Side-chain replacements in a nanobody against an Acinetobacter phage protein

The surface covered by this nanobody is a largely helical face of a putative phage DNA packaging protein from Acinetobacter. Leucine, isoleucine and proline side chains make part of it nonpolar, while histidine, glutamine, glutamate and tyrosine offer partners for hydrogen bonds.

Target sequence: MSIVDLHEVKRHLHYADDSNDASLKSFIVAANAIIKNYITDNFGSEYPSAIKQAALLLIEYWEQHRKDGGEVSVNGNYLPIPVLSLLNLYRKPTV

Starting nanobody: QWQLVESGGGLVQAGGSLRLSCTASGFPFSTATNGWYRQTAGNEREWVAFISPLKYLYYADSVKGRFTISRDNAKNTVYLQMNSLKPEDTAVYYCATHVRSRPNEMSWGQGTPVTVSS

Predicted complex (target, then binder):
């Protein structure tokens, strides 16, 4: 189950056409995997607003960097601190 | 040299309002995520609010509906309007900036104390 879908991401980025859909779908898959690996709580078909906002913000960071001509790294070792601030409420020690 | 300067803190009675300002210099302010964190003695800094480069607003649940973050890119300034203040809002408030070219770093101001009396 994806945290966000293409429609939500396009609305967030204010995109009206399909010209970026392939790259956005790739970002959605990457954000979903990274965030699910980072948090410890499990959710069914609905994610808390904070987790959905974290996914949208992470994709915003990647897309803005891509549009600036930069190479986008989509690995979890470089999560922006504001994204971590949103996610940390759902990260608990595994004991 | 990147600098963040906070102002607007002080003492206020519960139910009152304060407006914090943070002026930035030396970096690409309009493409940054700007925000506010707060810290009480003996605790880690707690996220309060930030505004994304696309101008989306994010709030901690404890301040939703009471605090409003805004940004004036022409003045390189981010504001935090704090209404309906409660004693638990008492903290040192830090302006914070994150740029995507330095993903693992946050730039911090020196902090502005806010005390809310009951």
């Amino acid at each position: 189950m994806s945290i966000v879908d293409l429609h939500e991401v396009k609305r967030h980025l204010h995109y009206a056409d399909d010209s970026n859909d392939a790259s956005l779908k790739s970002f959605i898959v990457a954000a979903n995997a990274i965030i699910k690996n980072y948090i410890t709580d499990n959710f069914g078909s609905e994610y808390p607003s904070a987790i959905k906002q974290a996914a949208l913000l992470l994709i915003e960071y990647w897309e803005q960097h891509r549009k600036d001509g930069g190479e986008v790294s989509v690995n979890g070792n470089y999560l922006p601190i504001p994204v971590l601030s949103l996610l940390n409420l759902y990260r608990k020690p595994t004991v | 040299q990147w600098q963040l300067v906070e102002s607007g803190g002080g003492l206020v009675q519960a139910g009152g309002s304060l407006r914090l300002s943070c002026t930035a210099s030396g970096f690409p302010f309009s493409t940054a995520t700007n925000g506010w964190y707060r810290q009480t003695a003996g605790n880690e800094r707690e996220w309060v609010a930030f505004i994304s480069p696309l101008k989306y607003l994010y709030y901690a649940d404890s301040v939703k509906g009471r605090f409003t973050i805004s940004r004036d890119n022409a003045k390189n300034t981010v504001y935090l309007q704090m209404n309906s203040l409660k004693p638990e809002d008492t903290a040192v408030y830090y302006c914070a900036t994150h740029v995507r070219s330095r993903p693992n770093e946050m730039s911090w101001g020196q902090g502005t104390p806010v005390t809310v009396s009951s």

Residues are numbered sequentially along each chain, not by an antibody convention. Every structure and every effect on binding described here comes from computation rather than experiment.

1. Pro53→Asn changes a residue in CDR2, the nanobody's second binding loop, that only grazes target Glu60. The variant's predicted engagement with the target fades, and the starting design remains the running best. Asparagine gives no reliable pose. Since the proline contributes so little contact, its value may lie in shaping the loop.

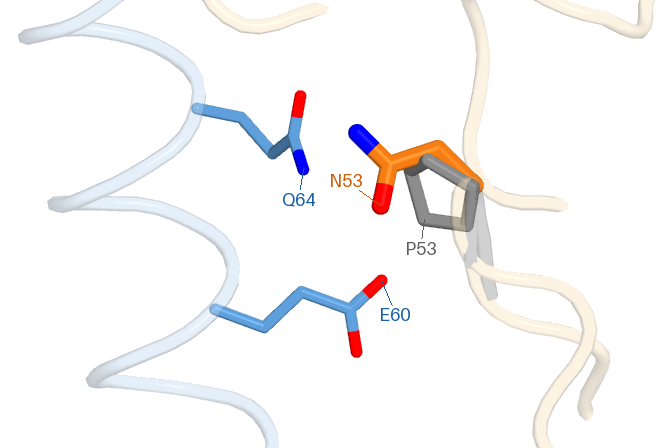
Pro53→Asn overlaid on the earlier pose, with the old side chain gray, the new one orange, and target Glu60 and Gln64 blue. Only one of the repeated predictions is pictured each time, with dashes for its possible hydrogen bonds; the discussion ignores those that don't recur across predictions.

2. Leu54→Arg replaces a CDR2 residue that rests against target Leu13 and Glu60 and hydrogen-bonds to the latter through its backbone. The variant is expected to bind more tightly and becomes the running best. Arginine lies against target Gln64 instead, while binder Tyr56 gains contact with target Leu13 and Glu60 and a hydrogen bond to the Leu13 backbone. Binder His98 loses touch with target Pro80. A long polar side chain probably suits this spot and lets the nearby tyrosine settle in.

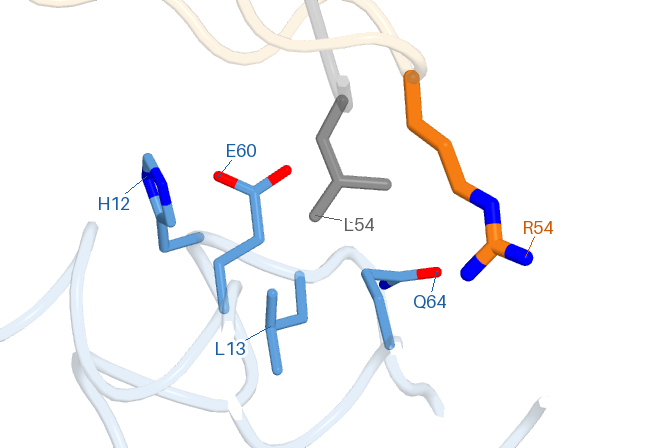
Leu54→Arg with target His12, Leu13, Glu60 and Gln64.

3. Tyr59→Leu + Arg100→Lys alters two loops. In CDR2, the Tyr59 backbone hydrogen-bonds to target Gln53; in CDR3, Arg100 contacts target Tyr61, Gln64 and His65 and forms a salt bridge with Asp68. Scoring the pair suggests essentially unchanged binding, and neither replacement is kept. The backbone bond survives, lysine merely brushes target His65, and binder Thr33 gains contact with target Pro82. Retaining the positive charge may make the lost contacts tolerable.

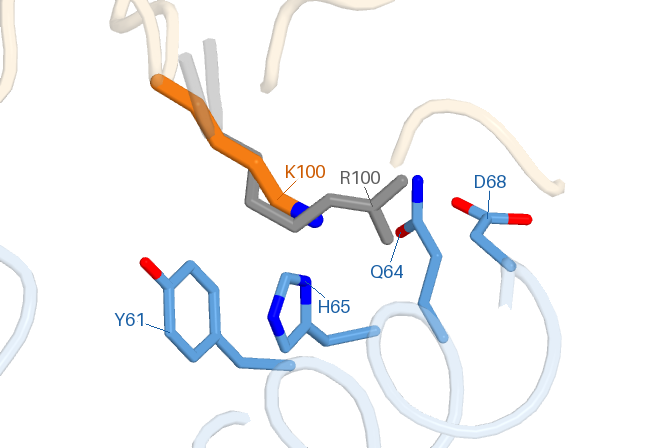
Arg100→Lys with target Tyr61, Gln64, His65 and Asp68.

4. Phe50→Tyr + His98→Trp changes two rings that meet target Pro82, one from CDR2 and one from CDR3. Phe50 also covers target Leu57 and Leu86. Modelled engagement intensifies, and both replacements enter the running best. Tyrosine keeps the old contacts and adds a hydrogen bond to the target's Pro82 backbone, while tryptophan spans target Tyr61, Pro80, Ile81 and Pro82. Binder Thr33 also reaches that proline, and binder Arg100 loses its salt bridge. The added hydroxyl, the broader ring or both could explain the gain.

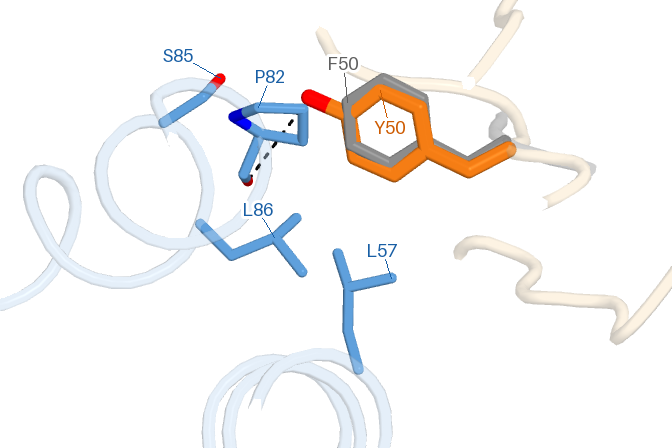
Phe50→Tyr with target Leu57, Pro82, Ser85 and Leu86.

5. Pro103→Leu replaces a CDR3 residue in marginal contact with target Ile81. The variant is predicted to bind far less tightly than the running best and is dropped. Leucine finds no lasting contact, and target Gln53 trades its hydrogen bond with binder Tyr59 for contact with binder Trp47. These small changes hardly explain the loss; the proline may hold CDR3 in shape.

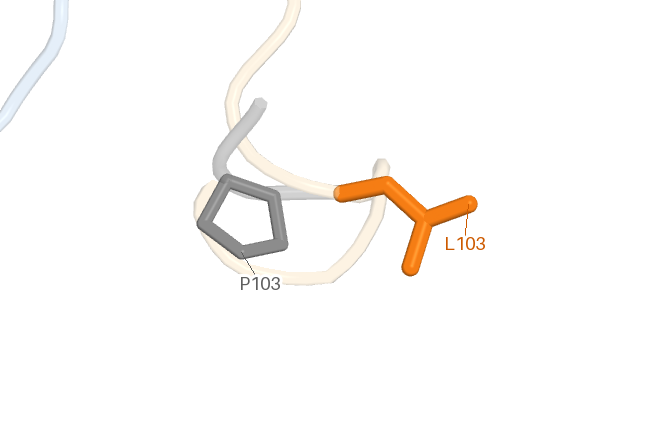
Pro103→Leu, with no target residue near enough to draw.

6. Thr33→Ile changes a CDR1 residue lying against target Pro82. Scoring suggests better binding, and the variant becomes the running best. Isoleucine meets the same proline without acquiring new partners. It keeps threonine's branched shape but exchanges the hydroxyl for hydrocarbon, plausibly a better match for a nonpolar ring.

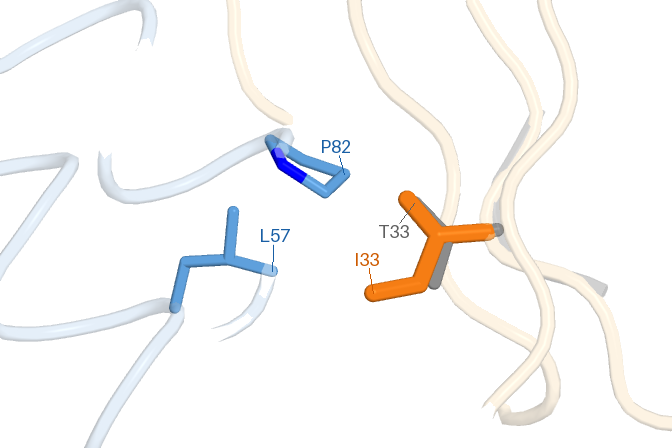
Thr33→Ile with target Leu57 and Pro82.

7. Ile33→Pro replaces that isoleucine where it meets target Pro82. Predicted engagement fades sharply, so isoleucine stays. The variant cannot be placed on the target with confidence. Although also nonpolar, proline restricts the backbone and removes an amide hydrogen, which may distort CDR1.

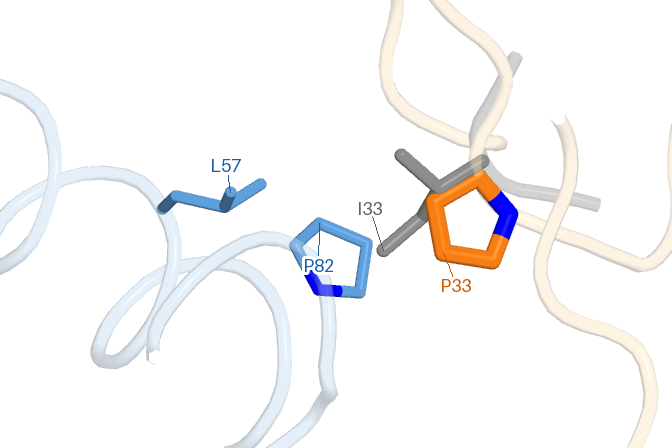
Ile33→Pro overlaid on the earlier pose, with target Leu57 and Pro82.

8. Trp98→Ile removes the ring spanning target Tyr61, Pro80, Ile81 and Pro82. The variant is expected to bind much less tightly than the running best and is set aside. No dependable pose emerges. Hydrophobicity alone seems insufficient, since a compact branched chain cannot cover the area of a flat indole.

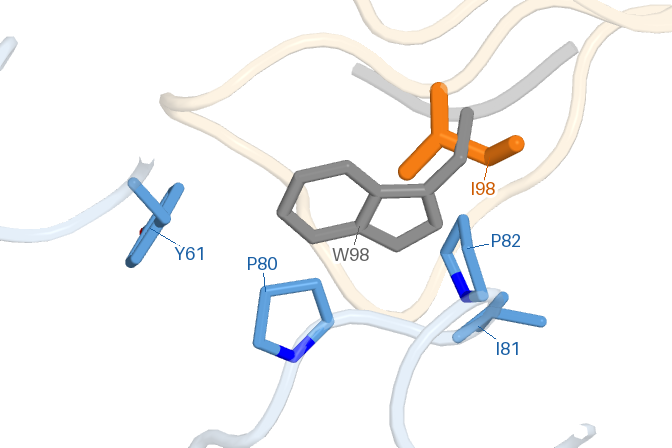
Trp98→Ile with target Tyr61, Pro80, Ile81 and Pro82.

9. Arg100→Asn shortens a side chain that now leans on target Tyr61 and His65 and hydrogen-bonds to the histidine. Scoring suggests far poorer binding, and arginine is retained. Asparagine exchanges those contacts for a hydrogen bond to target Glu60. Given the apparent tolerance of lysine in trial 3, the missing property may be reach, positive charge or both.

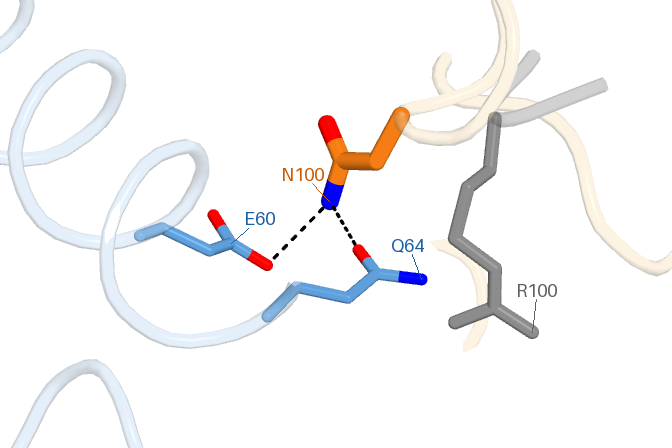
Arg100→Asn with target Glu60 and Gln64, the old binder overlaid on the new pose.

10. Tyr50→Glu + Tyr58→His replaces two CDR2 tyrosines. Tyr50 covers target Leu57, Pro82 and Leu86 and bonds to the proline's backbone. Tyr58 contacts target His12, Gln53, Leu56 and Leu57, with hydrogen bonds to His12 and Glu60. Computed engagement falls steeply, and the pair is discarded. The pose is uncertain. A carboxylate among nonpolar groups is probably costly, but this trial cannot apportion the loss.

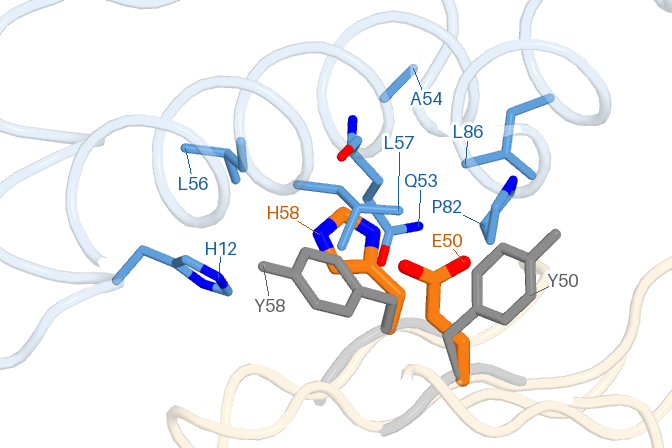
Tyr50→Glu + Tyr58→His overlaid on the earlier pose, with target residues including His12, Gln53, Leu57, Pro82 and Leu86.

11. Tyr59→Ser shrinks the residue whose backbone hydrogen-bonds to target Gln53. The variant is predicted to bind about as well as the running best, which stands. Serine preserves the bond, as leucine does in trial 3, presumably because a main-chain contact asks little of the side chain.

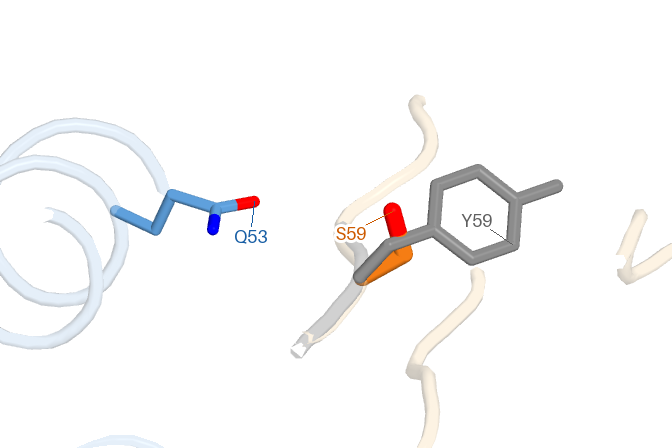
Tyr59→Ser with target Gln53.

12. Glu105→Phe changes a CDR3 residue that skims target Ile81. Scoring suggests roughly unchanged binding, and glutamate stays. Phenylalanine makes the same faint contact, so the position seems too peripheral for a nonpolar ring to bury useful surface.

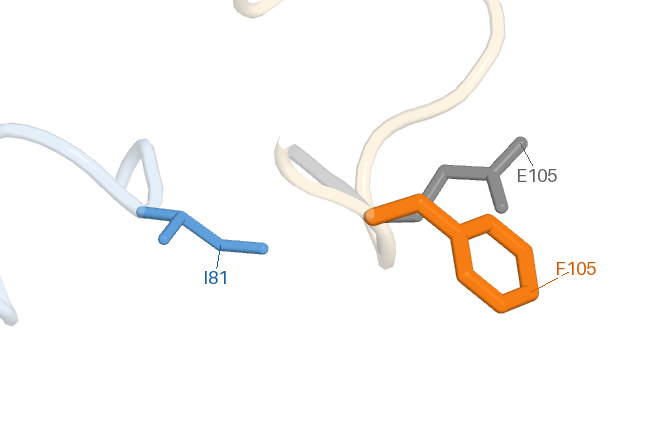
Glu105→Phe with target Ile81.

13. Tyr50→Phe + Trp98→Asn removes both the hydroxyl bonded to the target's Pro82 backbone and the indole covering target Tyr61 and Pro80 through Pro82. Modelled engagement fades greatly, and neither replacement is kept. The pose shifts: phenylalanine meets target Pro82 and Ser85 but leaves the leucines, while asparagine touches and hydrogen-bonds to target Tyr61 alone. Binder Ile33 and Trp47 gain contacts, but binder Arg54 and Tyr56 lose target Gln64 and Leu13, respectively. Trial 8 makes the missing indole a plausible cause, though the effects are not separated here.

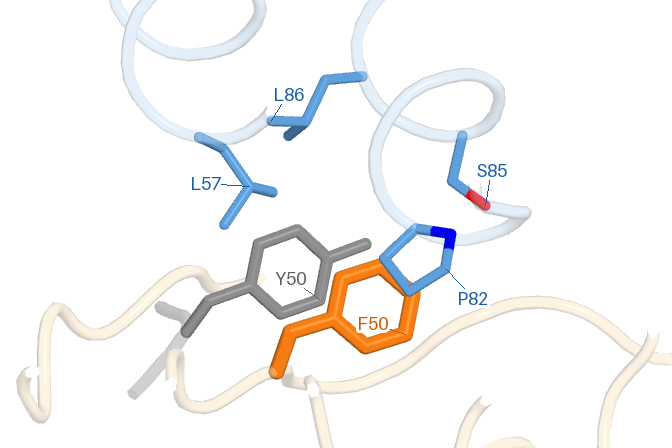
Tyr50→Phe with target Leu57, Pro82, Ser85 and Leu86.

14. Tyr58→His, now alone, replaces the ring that sits among target His12, Gln53, Leu56 and Leu57 and bonds to His12 and Glu60. The variant is expected to bind less tightly than the running best, so tyrosine remains. Histidine keeps both leucine contacts and hydrogen-bonds to target Gln53 and Glu60, but loses target His12. Gln53 also gains contact with binder Trp47 and loses its bond to binder Tyr59. The smaller ring apparently bridges this site less completely.

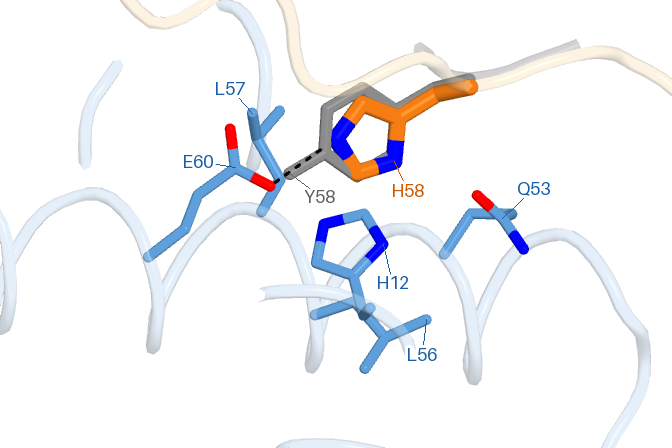
Tyr58→His with target His12, Gln53, Leu56, Leu57 and Glu60.

15. Arg100→Tyr puts an aromatic ring where arginine meets target Tyr61 and bonds to His65. Scoring suggests much poorer binding, and the running best stands. No trustworthy pose shows why. Since bulky tyrosine and small asparagine both fare badly, the position probably favors a flexible, positively charged chain.

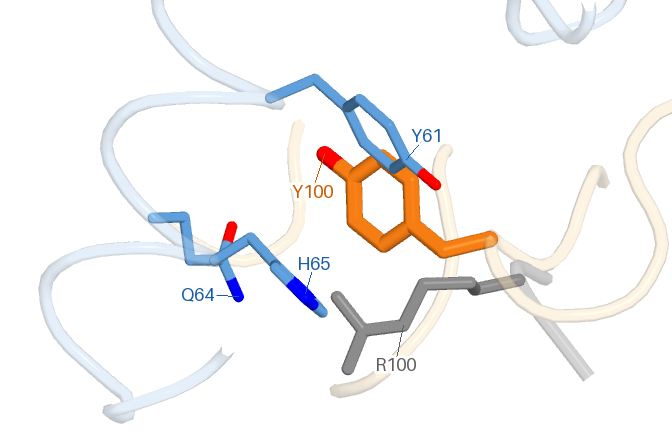
Arg100→Tyr overlaid on the earlier pose, with target Tyr61, Gln64 and His65.

16. Tyr58→Lys removes the ring that links target His12 and Glu60 while covering Gln53, Leu56 and Leu57. Predicted engagement weakens severely, and the replacement is rejected. The variant has no well-defined pose. Lysine could in principle pair with the glutamate, but probably cannot replace a ring against the leucines, a role histidine partly fills.

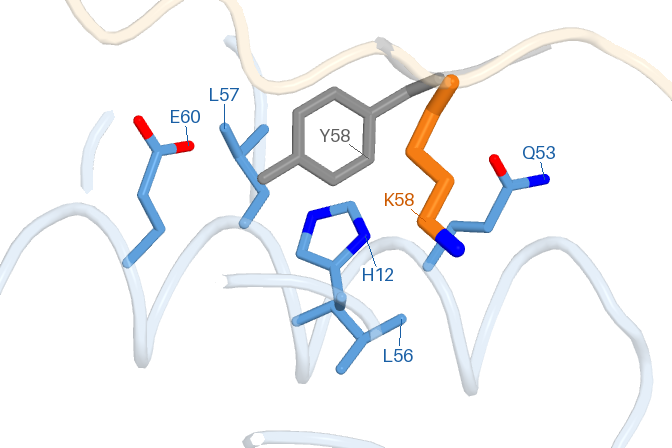
Tyr58→Lys overlaid on the earlier pose, with target His12, Gln53, Leu56, Leu57 and Glu60.

The overall best design is that of trial 6, carrying Thr33→Ile + Phe50→Tyr + Leu54→Arg + His98→Trp. It is predicted to bind far better than the start, with moderate confidence in the modelled interface.

Final nanobody: QWQLVESGGGLVQAGGSLRLSCTASGFPFSTAINGWYRQTAGNEREWVAYISPRKYLYYADSVKGRFTISRDNAKNTVYLQMNSLKPEDTAVYYCATWVRSRPNEMSWGQGTPVTVSS

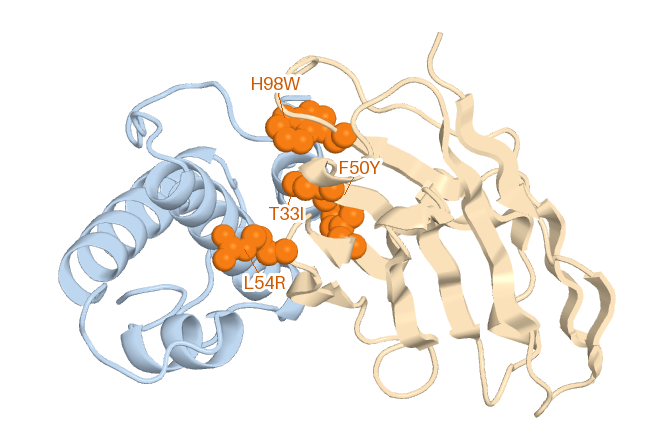
The final complex, with the target pale blue, the binder pale orange and side chains that differ from the start as orange spheres.

The predictions favor a binder that surrounds target Pro82 with nonpolar surface: isoleucine at binder position 33, a broad tryptophan at 98, and an aromatic ring at 50, where tyrosine also bonds to the target backbone. Toward target His12, Leu13 and Glu60, they favor tyrosine at binder position 58, which combines packing with hydrogen bonding, and arginine at 54 alongside binder Tyr56. Binder position 100 appears to need a long, positively charged side chain, whereas 59 and 105 tolerate the replacements tried. The predictions disfavor shrinking the binder's rings at 58 or 98, placing asparagine or tyrosine at 100, introducing proline at 33, and probably burying an acid at 50. They also favor keeping binder Pro53 and Pro103, which seem to matter despite scarcely meeting the target.